# Tuning a nanobody against Mth938 domain-containing protein

The nanobody covers a helix on Mth938 domain-containing protein, along with nearby strand and loop residues.

Target sequence: MTSPTVKALSWGIMEIPDVGNGKDFKLWPGGGREWNWGETGTRHRPGIQVSDIEELITKGATVVVLSRGFENKLRVDAGVLDYLADKNVSVHIAATPEAVTMYNSLAGTTLVGGLFHSTC

Starting nanobody: QVQLVEYGGGSVQAGGYLRLSCVASGSISNIVFMGWYRQAPGKERELVASIINGDMKVYADSVKGRFTISRDNAKNTVYLQMNSLKPEDTAVYYCAAMKLTPLIEKYWGQGTQVTVSS

In silico complex, binder last:
Amino acid sequence: MTSPTVKALSWGIMEIPDVGNGKDFKLWPGGGREWNWGETGTRHRPGIQVSDIEELITKGATVVVLSRGFENKLRVDAGVLDYLADKNVSVHIAATPEAVTMYNSLAGTTLVGGLFHSTC
Amino acid sequence: QVQLVEYGGGSVQAGGYLRLSCVASGSISNIVFMGWYRQAPGKERELVASIINGDMKVYADSVKGRFTISRDNAKNTVYLQMNSLKPEDTAVYYCAAMKLTPLIEKYWGQGTQVTVSS
Repeated sequence: MTSPTVKALSWGIMEIPDVGNGKDFKLWPGGGREWNWGETGTRHRPGIQVSDIEELITKGATVVVLSRGFENKLRVDAGVLDYLADKNVSVHIAATPEAVTMYNSLAGTTLVGGLFHSTC
Repeated sequence: QVQLVEYGGGSVQAGGYLRLSCVASGSISNIVFMGWYRQAPGKERELVASIINGDMKVYADSVKGRFTISRDNAKNTVYLQMNSLKPEDTAVYYCAAMKLTPLIEKYWGQGTQVTVSS
């Protein structure tokens, strides 16, 4: 199972063949979907929550990339790091261009998942 | 492993242009990101422009349409053409690269000052 890769990135737009085009995405080994923050009540503070990440783990990710937006305004809740450590899942956290770089580079050789936010 | 050296910084009046270059040397195989960051006094370092995974160009919204990133693979050099410069573009500009090994490794240049006066 191969994680889908990001083919284009600009402010407010990500393009991922076989998944879609849009602002926010969850990606995992074999697939992905648009990420709707309303499903879990996510906001920029306190940021990405365990409930945002659980689907990636269920879909088989062993490495997770979390993007903070282009301007690093999206935080990562402290509980996320503990959760991923308990699951023996590696995590990389970065601004979106760096996060896409890491994710795409890992997609060919690992079971990588990711959460991506393409605005602030 | 990877050394990055920036060239082309300097002072220019608003509306002017500059071209920065960044020469990469050393163990440069498996570079998957090359780009430019800038840091103004009292601000955090921010991405300006990058080439991701060989050819995907990504720009900060504040420079889109004014700045152009390009690459010369034969010279292992990345360029930043900066047009229509504004005083808010004043910063130290840093070249950066990411190399894929078993892990992702990041490398930085020493930076070059760009000053835009009104």

Numbering is sequential along each chain, with no antibody scheme. The target's helical stretch from Pro97 to Leu106 mixes nonpolar and polar side chains, including the acidic Glu98, while Lys7 to Trp11 and Phe70 extend the patch. All structures and binding outcomes here are computed predictions, not measurements.

## 1. Ile52His and Asn53Leu

In CDR2, Ile52 rests against target Pro97 and Thr101, and Asn53 hydrogen-bonds to target Asn104. The predicted effect of replacing both is strongly negative, so the starting design remains the current lead. No reliable binding pose emerges; swapping nonpolar and polar character may spoil both interactions.

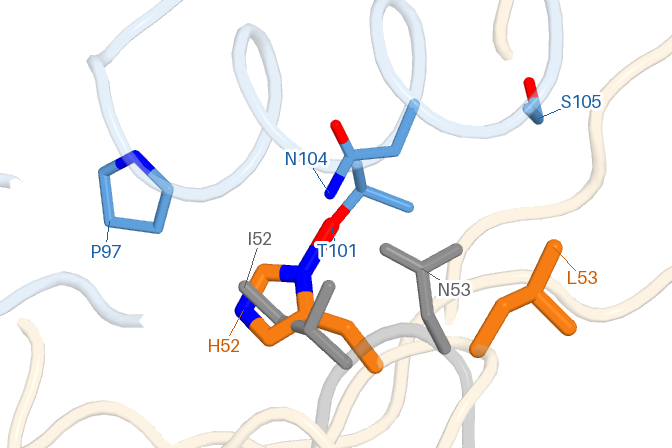
Ile52His and Asn53Leu, with old side chains in gray, new ones in orange, and target Pro97, Thr101, Asn104 and Ser105 in blue. Throughout, dashed lines are the polar contacts of just the one model drawn; only those that persist from model to model count as bonds in the text.

## 2. Phe33Leu

Phe33 in CDR1 lies against target Thr101. With leucine there, the design underperforms badly in silico and cannot be placed with confidence. Leucine is also hydrophobic, so the ring's size or flat shape probably matters.

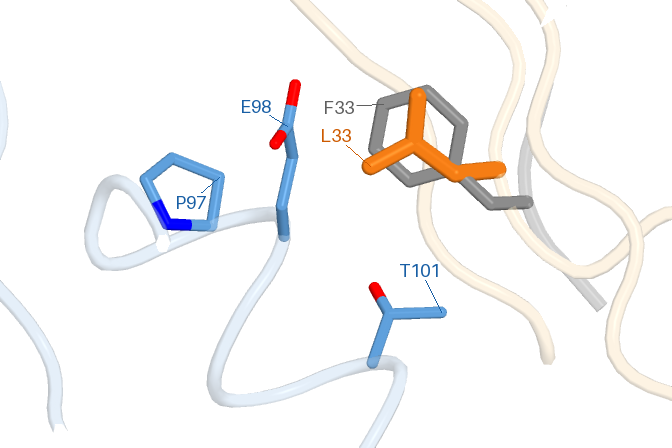
Phe33Leu beside target Pro97, Glu98 and Thr101.

## 3. Ile52Asn and Val58Phe

Both CDR2 residues touch target Pro97; Ile52 also meets target Thr101, and Val58 target Leu9 and Phe70. The pair is predicted to be deleterious. Asn52 hydrogen-bonds to Thr101 but leaves Pro97, Phe58 loses Leu9, and binder Asn53 and Asp61 lose target Asn104 and Trp11, respectively. These losses seem to outweigh the new bond and extra packing by binder Met56.

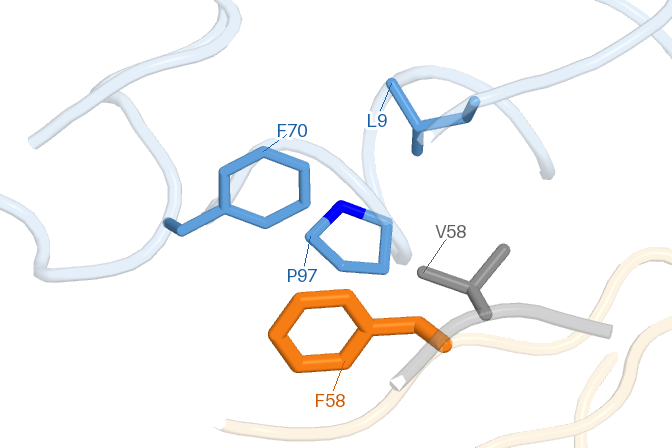
Val58Phe with target Leu9, Phe70 and Pro97.

## 4. Phe33Met and Ile104Val

Phe33 contacts target Thr101, and Ile104 in CDR3 contacts target Met102. The predicted effect is strongly negative. Val104 keeps its contact, whereas Met33 only grazes Thr101. That casts suspicion on losing the ring, though neither change is tested alone.

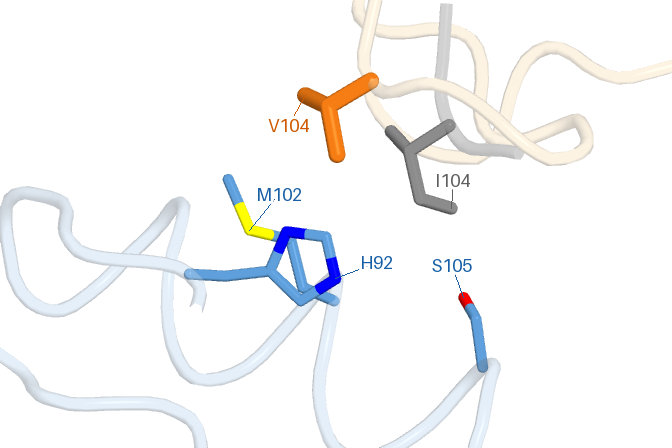
Ile104Val near target His92, Met102 and Ser105.

## 5. Lys57Leu

Lys57 in CDR2 only brushes target Leu9. The variant outperforms the starting design in silico and becomes the current lead. Leu57 is just as peripheral, so the contacts do not explain the gain.

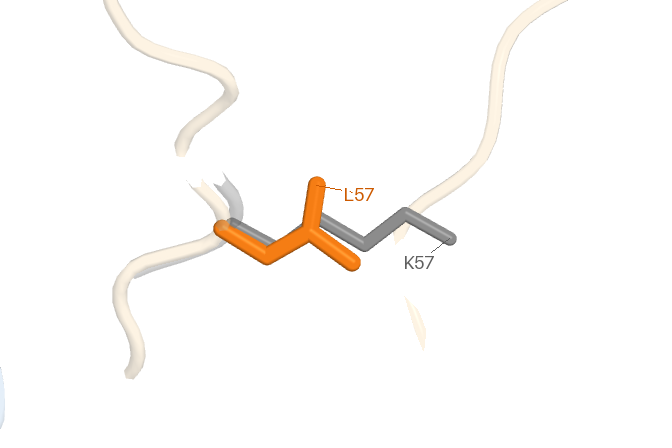
Lys57Leu, with no target residue near enough to draw.

## 6. Phe33Asp and Ser50Gly

Phe33 sits on target Thr101, while Ser50 in CDR2 has no stable target contact. Together the changes are predicted to be highly deleterious, leaving no dependable pose. A carboxylate near target Glu98 could be repelled, and glycine could loosen the backbone.

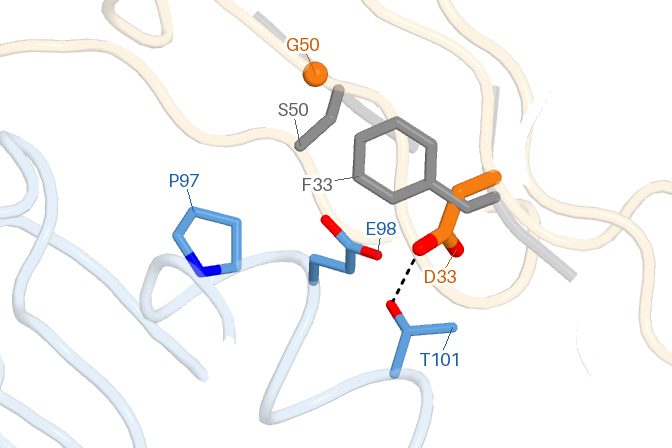
Phe33Asp and Ser50Gly with target Pro97, Glu98 and Thr101.

## 7. Met98Leu and Ile104Pro

In CDR3, Met98 spans target Glu98, Thr101 and Met102, and Ile104 also touches Met102. This variant underperforms the current lead by a wide margin in silico, and its placement is uncertain. Leucine may lack methionine's reach, or proline may distort the loop.

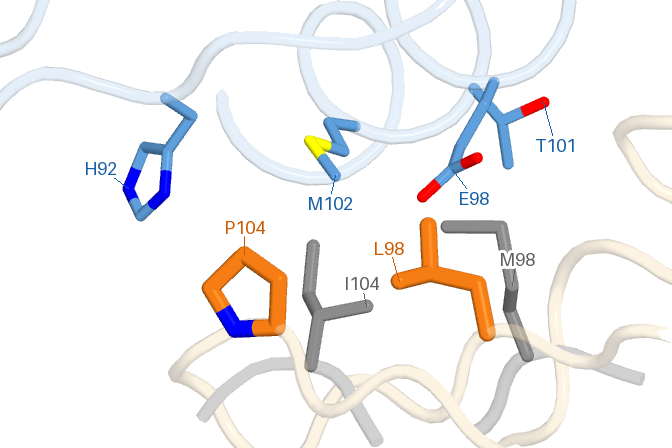
Met98Leu and Ile104Pro with target His92, Glu98, Thr101 and Met102.

## 8. Ile52Gln and Leu100His

Ile52 covers target Pro97 and Thr101, and Leu100 in CDR3 leans on target Ser105. The predicted effect is strongly negative. There is no trustworthy pose to inspect, but polar side chains may be poor substitutes for aliphatic packing at either site.

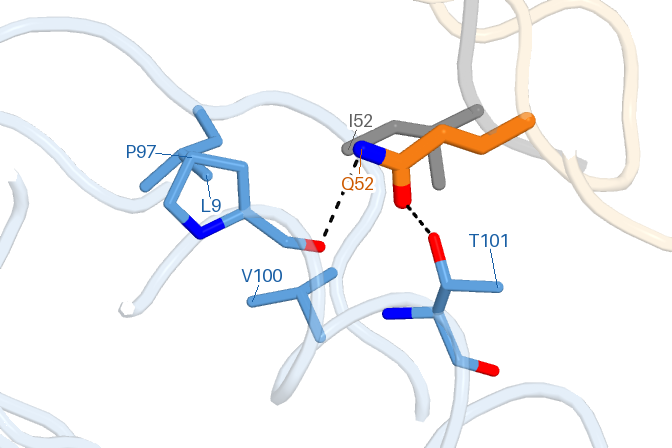
Ile52Gln among target Leu9, Pro97, Val100 and Thr101.

## 9. Val58Ile and Leu100Ile

Val58 touches target Leu9 and Phe70, and Leu100 touches target Ser105. The combination is predicted to be highly deleterious. Those contacts survive, while Ile100 adds target Met102 and binder Ile104 adds target His92, so the contacts leave the drop unexplained.

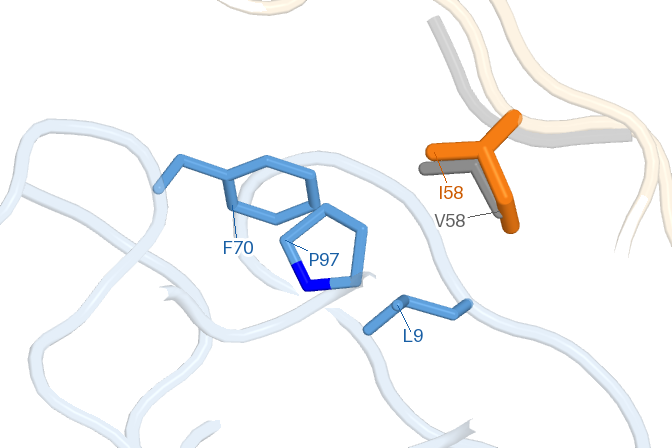
Val58Ile beside target Leu9, Phe70 and Pro97.

## 10. Met34Leu and Leu100Val

Met34 in CDR1 makes no lasting target contact, and Leu100 rests on target Ser105. The predicted effect is positive, and both changes join the current lead. Leu34 stays off the interface, while binder Val100 touches target Ser105 and Leu106. Binder Phe33 and Asn53 gain packing against target Glu98 and Asn104, respectively, and Ile52 shifts from target Pro97 and Thr101 to target Val100. The smaller valine may let the helix settle differently, although Leu34 could contribute from within the nanobody.

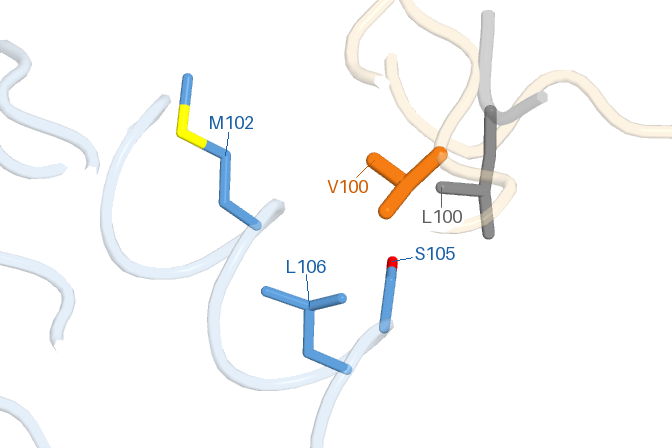
Leu100Val with target Met102, Ser105 and Leu106.

## 11. Val32Ile and Ile52Phe

Val32 in CDR1 meets target Thr101, and Ile52 now meets target Val100. In silico, the variant underperforms severely, with no convincing pose. Both replacements are larger, so crowding against the helix is plausible.

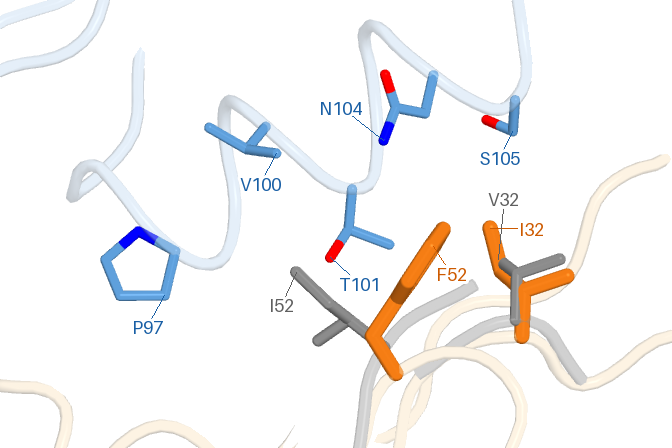
Ile52Phe and Val32Ile with target Pro97, Val100, Thr101, Asn104 and Ser105.

## 12. Phe33Ile and Tyr59Phe

Phe33 lies against target Glu98 and Thr101, while Tyr59 in CDR2 skims target Phe70. The predicted effect is strongly negative, and the binding geometry is unresolved. This fits a need for the ring at binder position 33, though losing the tyrosine hydroxyl may also count.

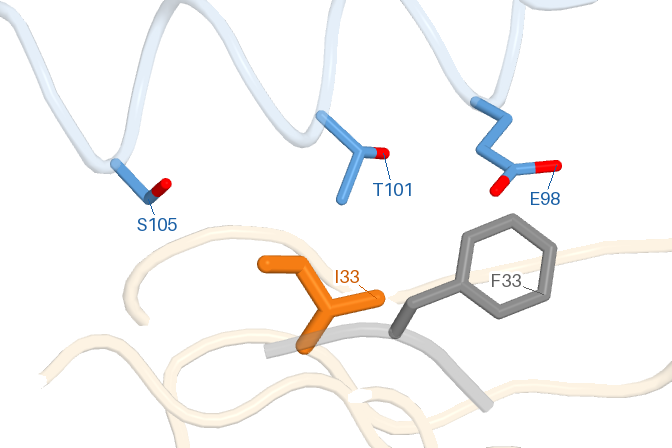
Phe33Ile near target Glu98, Thr101 and Ser105.

## 13. Met56Trp

Met56 in CDR2 lies along target strand residues Lys7 and Ala8. Tryptophan is predicted to be highly deleterious and yields no reliable pose. Its rigid, bulky ring probably cannot fit where flexible methionine does.

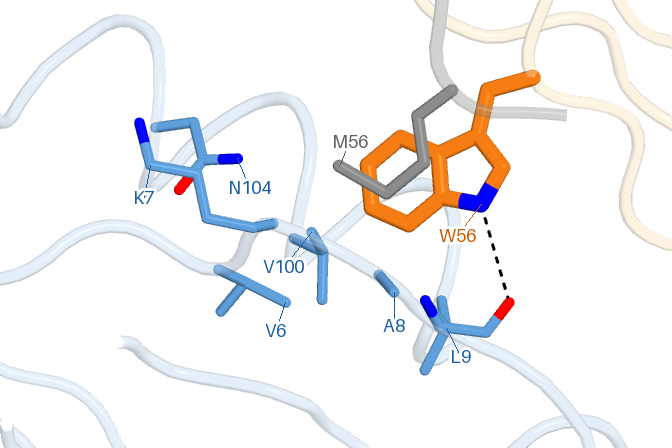
Met56Trp beside target Val6 to Leu9, Val100 and Asn104.

## 14. Asn53Gln and Leu57Ile

Asn53 hydrogen-bonds to target Asn104 and Ser105, and Leu57 grazes target Leu9. The pair underperforms the current lead in silico. Gln53 keeps Ser105 but trades Asn104 for the backbone of target Thr101, while Ile57 remains marginal. The longer amide may be less well spaced for this helix.

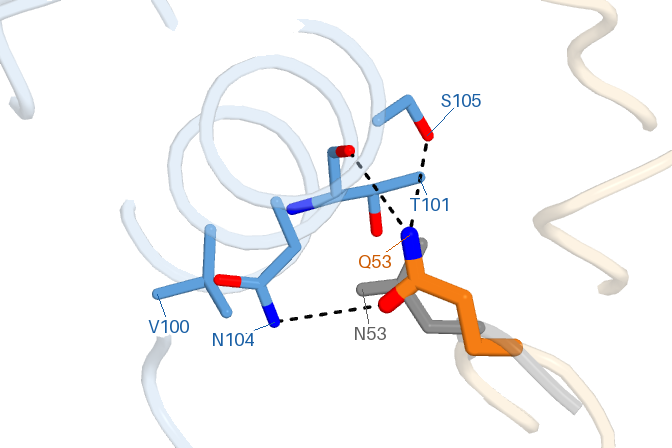
Asn53Gln with target Val100, Thr101, Asn104 and Ser105.

## 15. Asn53Arg and Val100Asn

Asn53 bonds to target Asn104 and Ser105, and binder Val100 contacts target Ser105 and Leu106. The predicted effect is strongly negative. Arg53 bonds only to the backbone of Asn104, and Asn100 scarcely reaches Ser105. Binder Phe33 and Ile104 also lose target Glu98 and His92, respectively, suggesting a broader loosening.

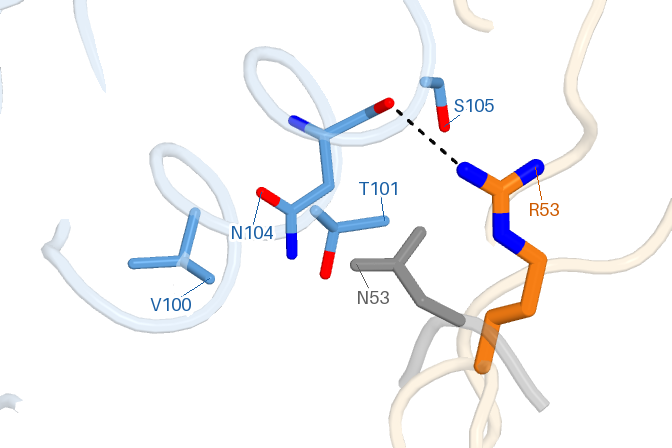
Asn53Arg with target Val100, Thr101, Asn104 and Ser105.

## 16. Met98Ile and Pro102Ala

Met98 reaches target Glu98, Thr101 and Met102, whereas Pro102, also in CDR3, has no persistent target contact. The changes are predicted to be deleterious. Ile98 retains only Glu98, and binder Val100 loses target Leu106. A shorter, branched side chain likely cannot span the same surface, though removing proline may also alter the loop.

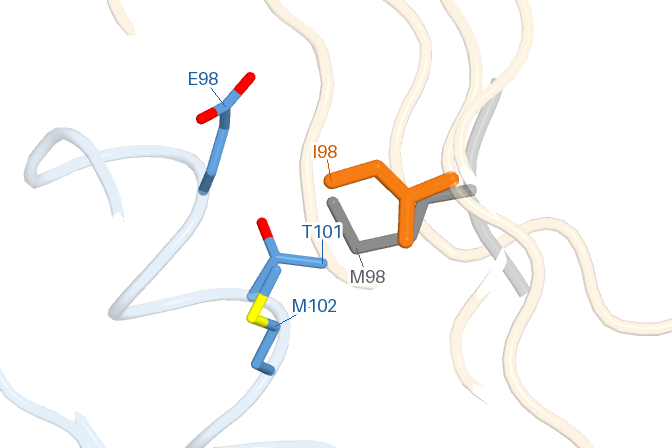
Met98Ile beside target Glu98, Thr101 and Met102.

## 17. Val32Asp and Leu103Ile

Val32 touches target Thr101, and Leu103 in CDR3 has no regular partner on the target. This variant outperforms the current lead in silico, and both changes are kept. Asp32 hydrogen-bonds to target Ser105, while Ile103 still lacks a partner. Binder Ile52 regains target Thr101, and binder Val100 adds target Thr101 and Met102. The new bond and broader packing may explain the gain, but neither change is isolated.

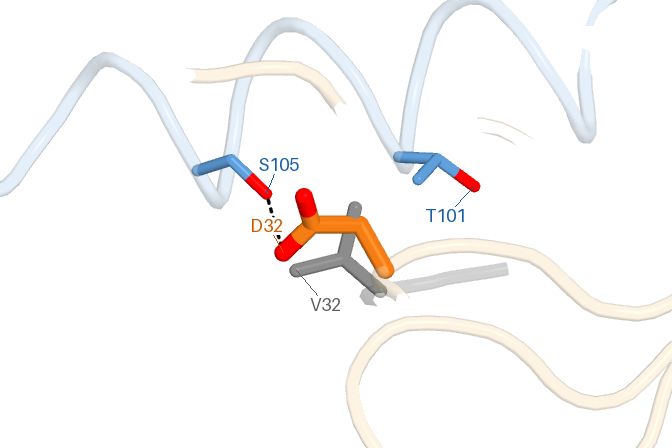
Val32Asp with target Thr101 and Ser105.

## What this target wants

The best design carries Val32Asp, Met34Leu, Lys57Leu, Leu100Val and Leu103Ile. It far outperforms the start in silico, with a confidently predicted interface.

Final sequence: QVQLVEYGGGSVQAGGYLRLSCVASGSISNIDFLGWYRQAPGKERELVASIINGDMLVYADSVKGRFTISRDNAKNTVYLQMNSLKPEDTAVYYCAAMKVTPIIEKYWGQGTQVTVSS

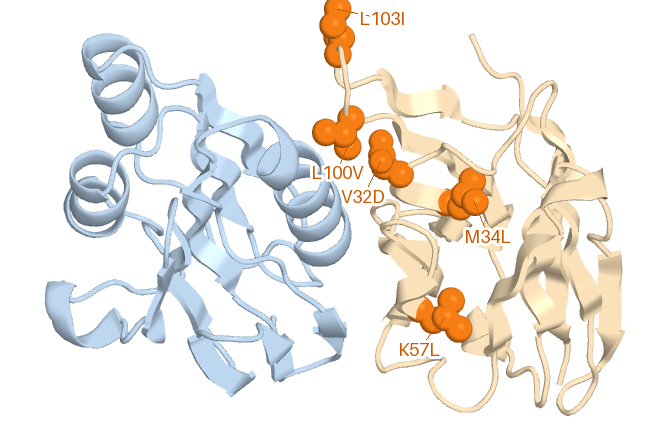
The final complex, with the target in pale blue, the binder in pale orange and changed side chains as orange spheres.

The predictions favor nonpolar packing along the target helix, centered on Thr101. The binder supplies an aromatic Phe33, an aliphatic Ile52, a long, flexible Met98 and a compact Val100, with Ile104 against target His92 and Met102. Alongside, binder Met56 covers target Lys7 and Ala8, and binder Val58 fits against target Leu9, Phe70 and Pro97.

Around that packing, they favor short polar side chains: binder Asn53 bonds to target Asn104 and Ser105, and binder Asp32 to Ser105. Target Glu98 takes a hydrogen bond from binder Tyr37 and a salt bridge from binder Lys106, while framework Leu47 and Asp61 touch target Pro97 and Trp11, respectively; these four binder positions are untested.

The predictions argue most directly against removing the ring at binder position 33 or putting tryptophan at 56. More tentatively, the paired changes suggest avoiding polar or aromatic residues at 52, longer or nonpolar ones at 53, larger ones at 58, branched ones at 98 and polar ones at 100.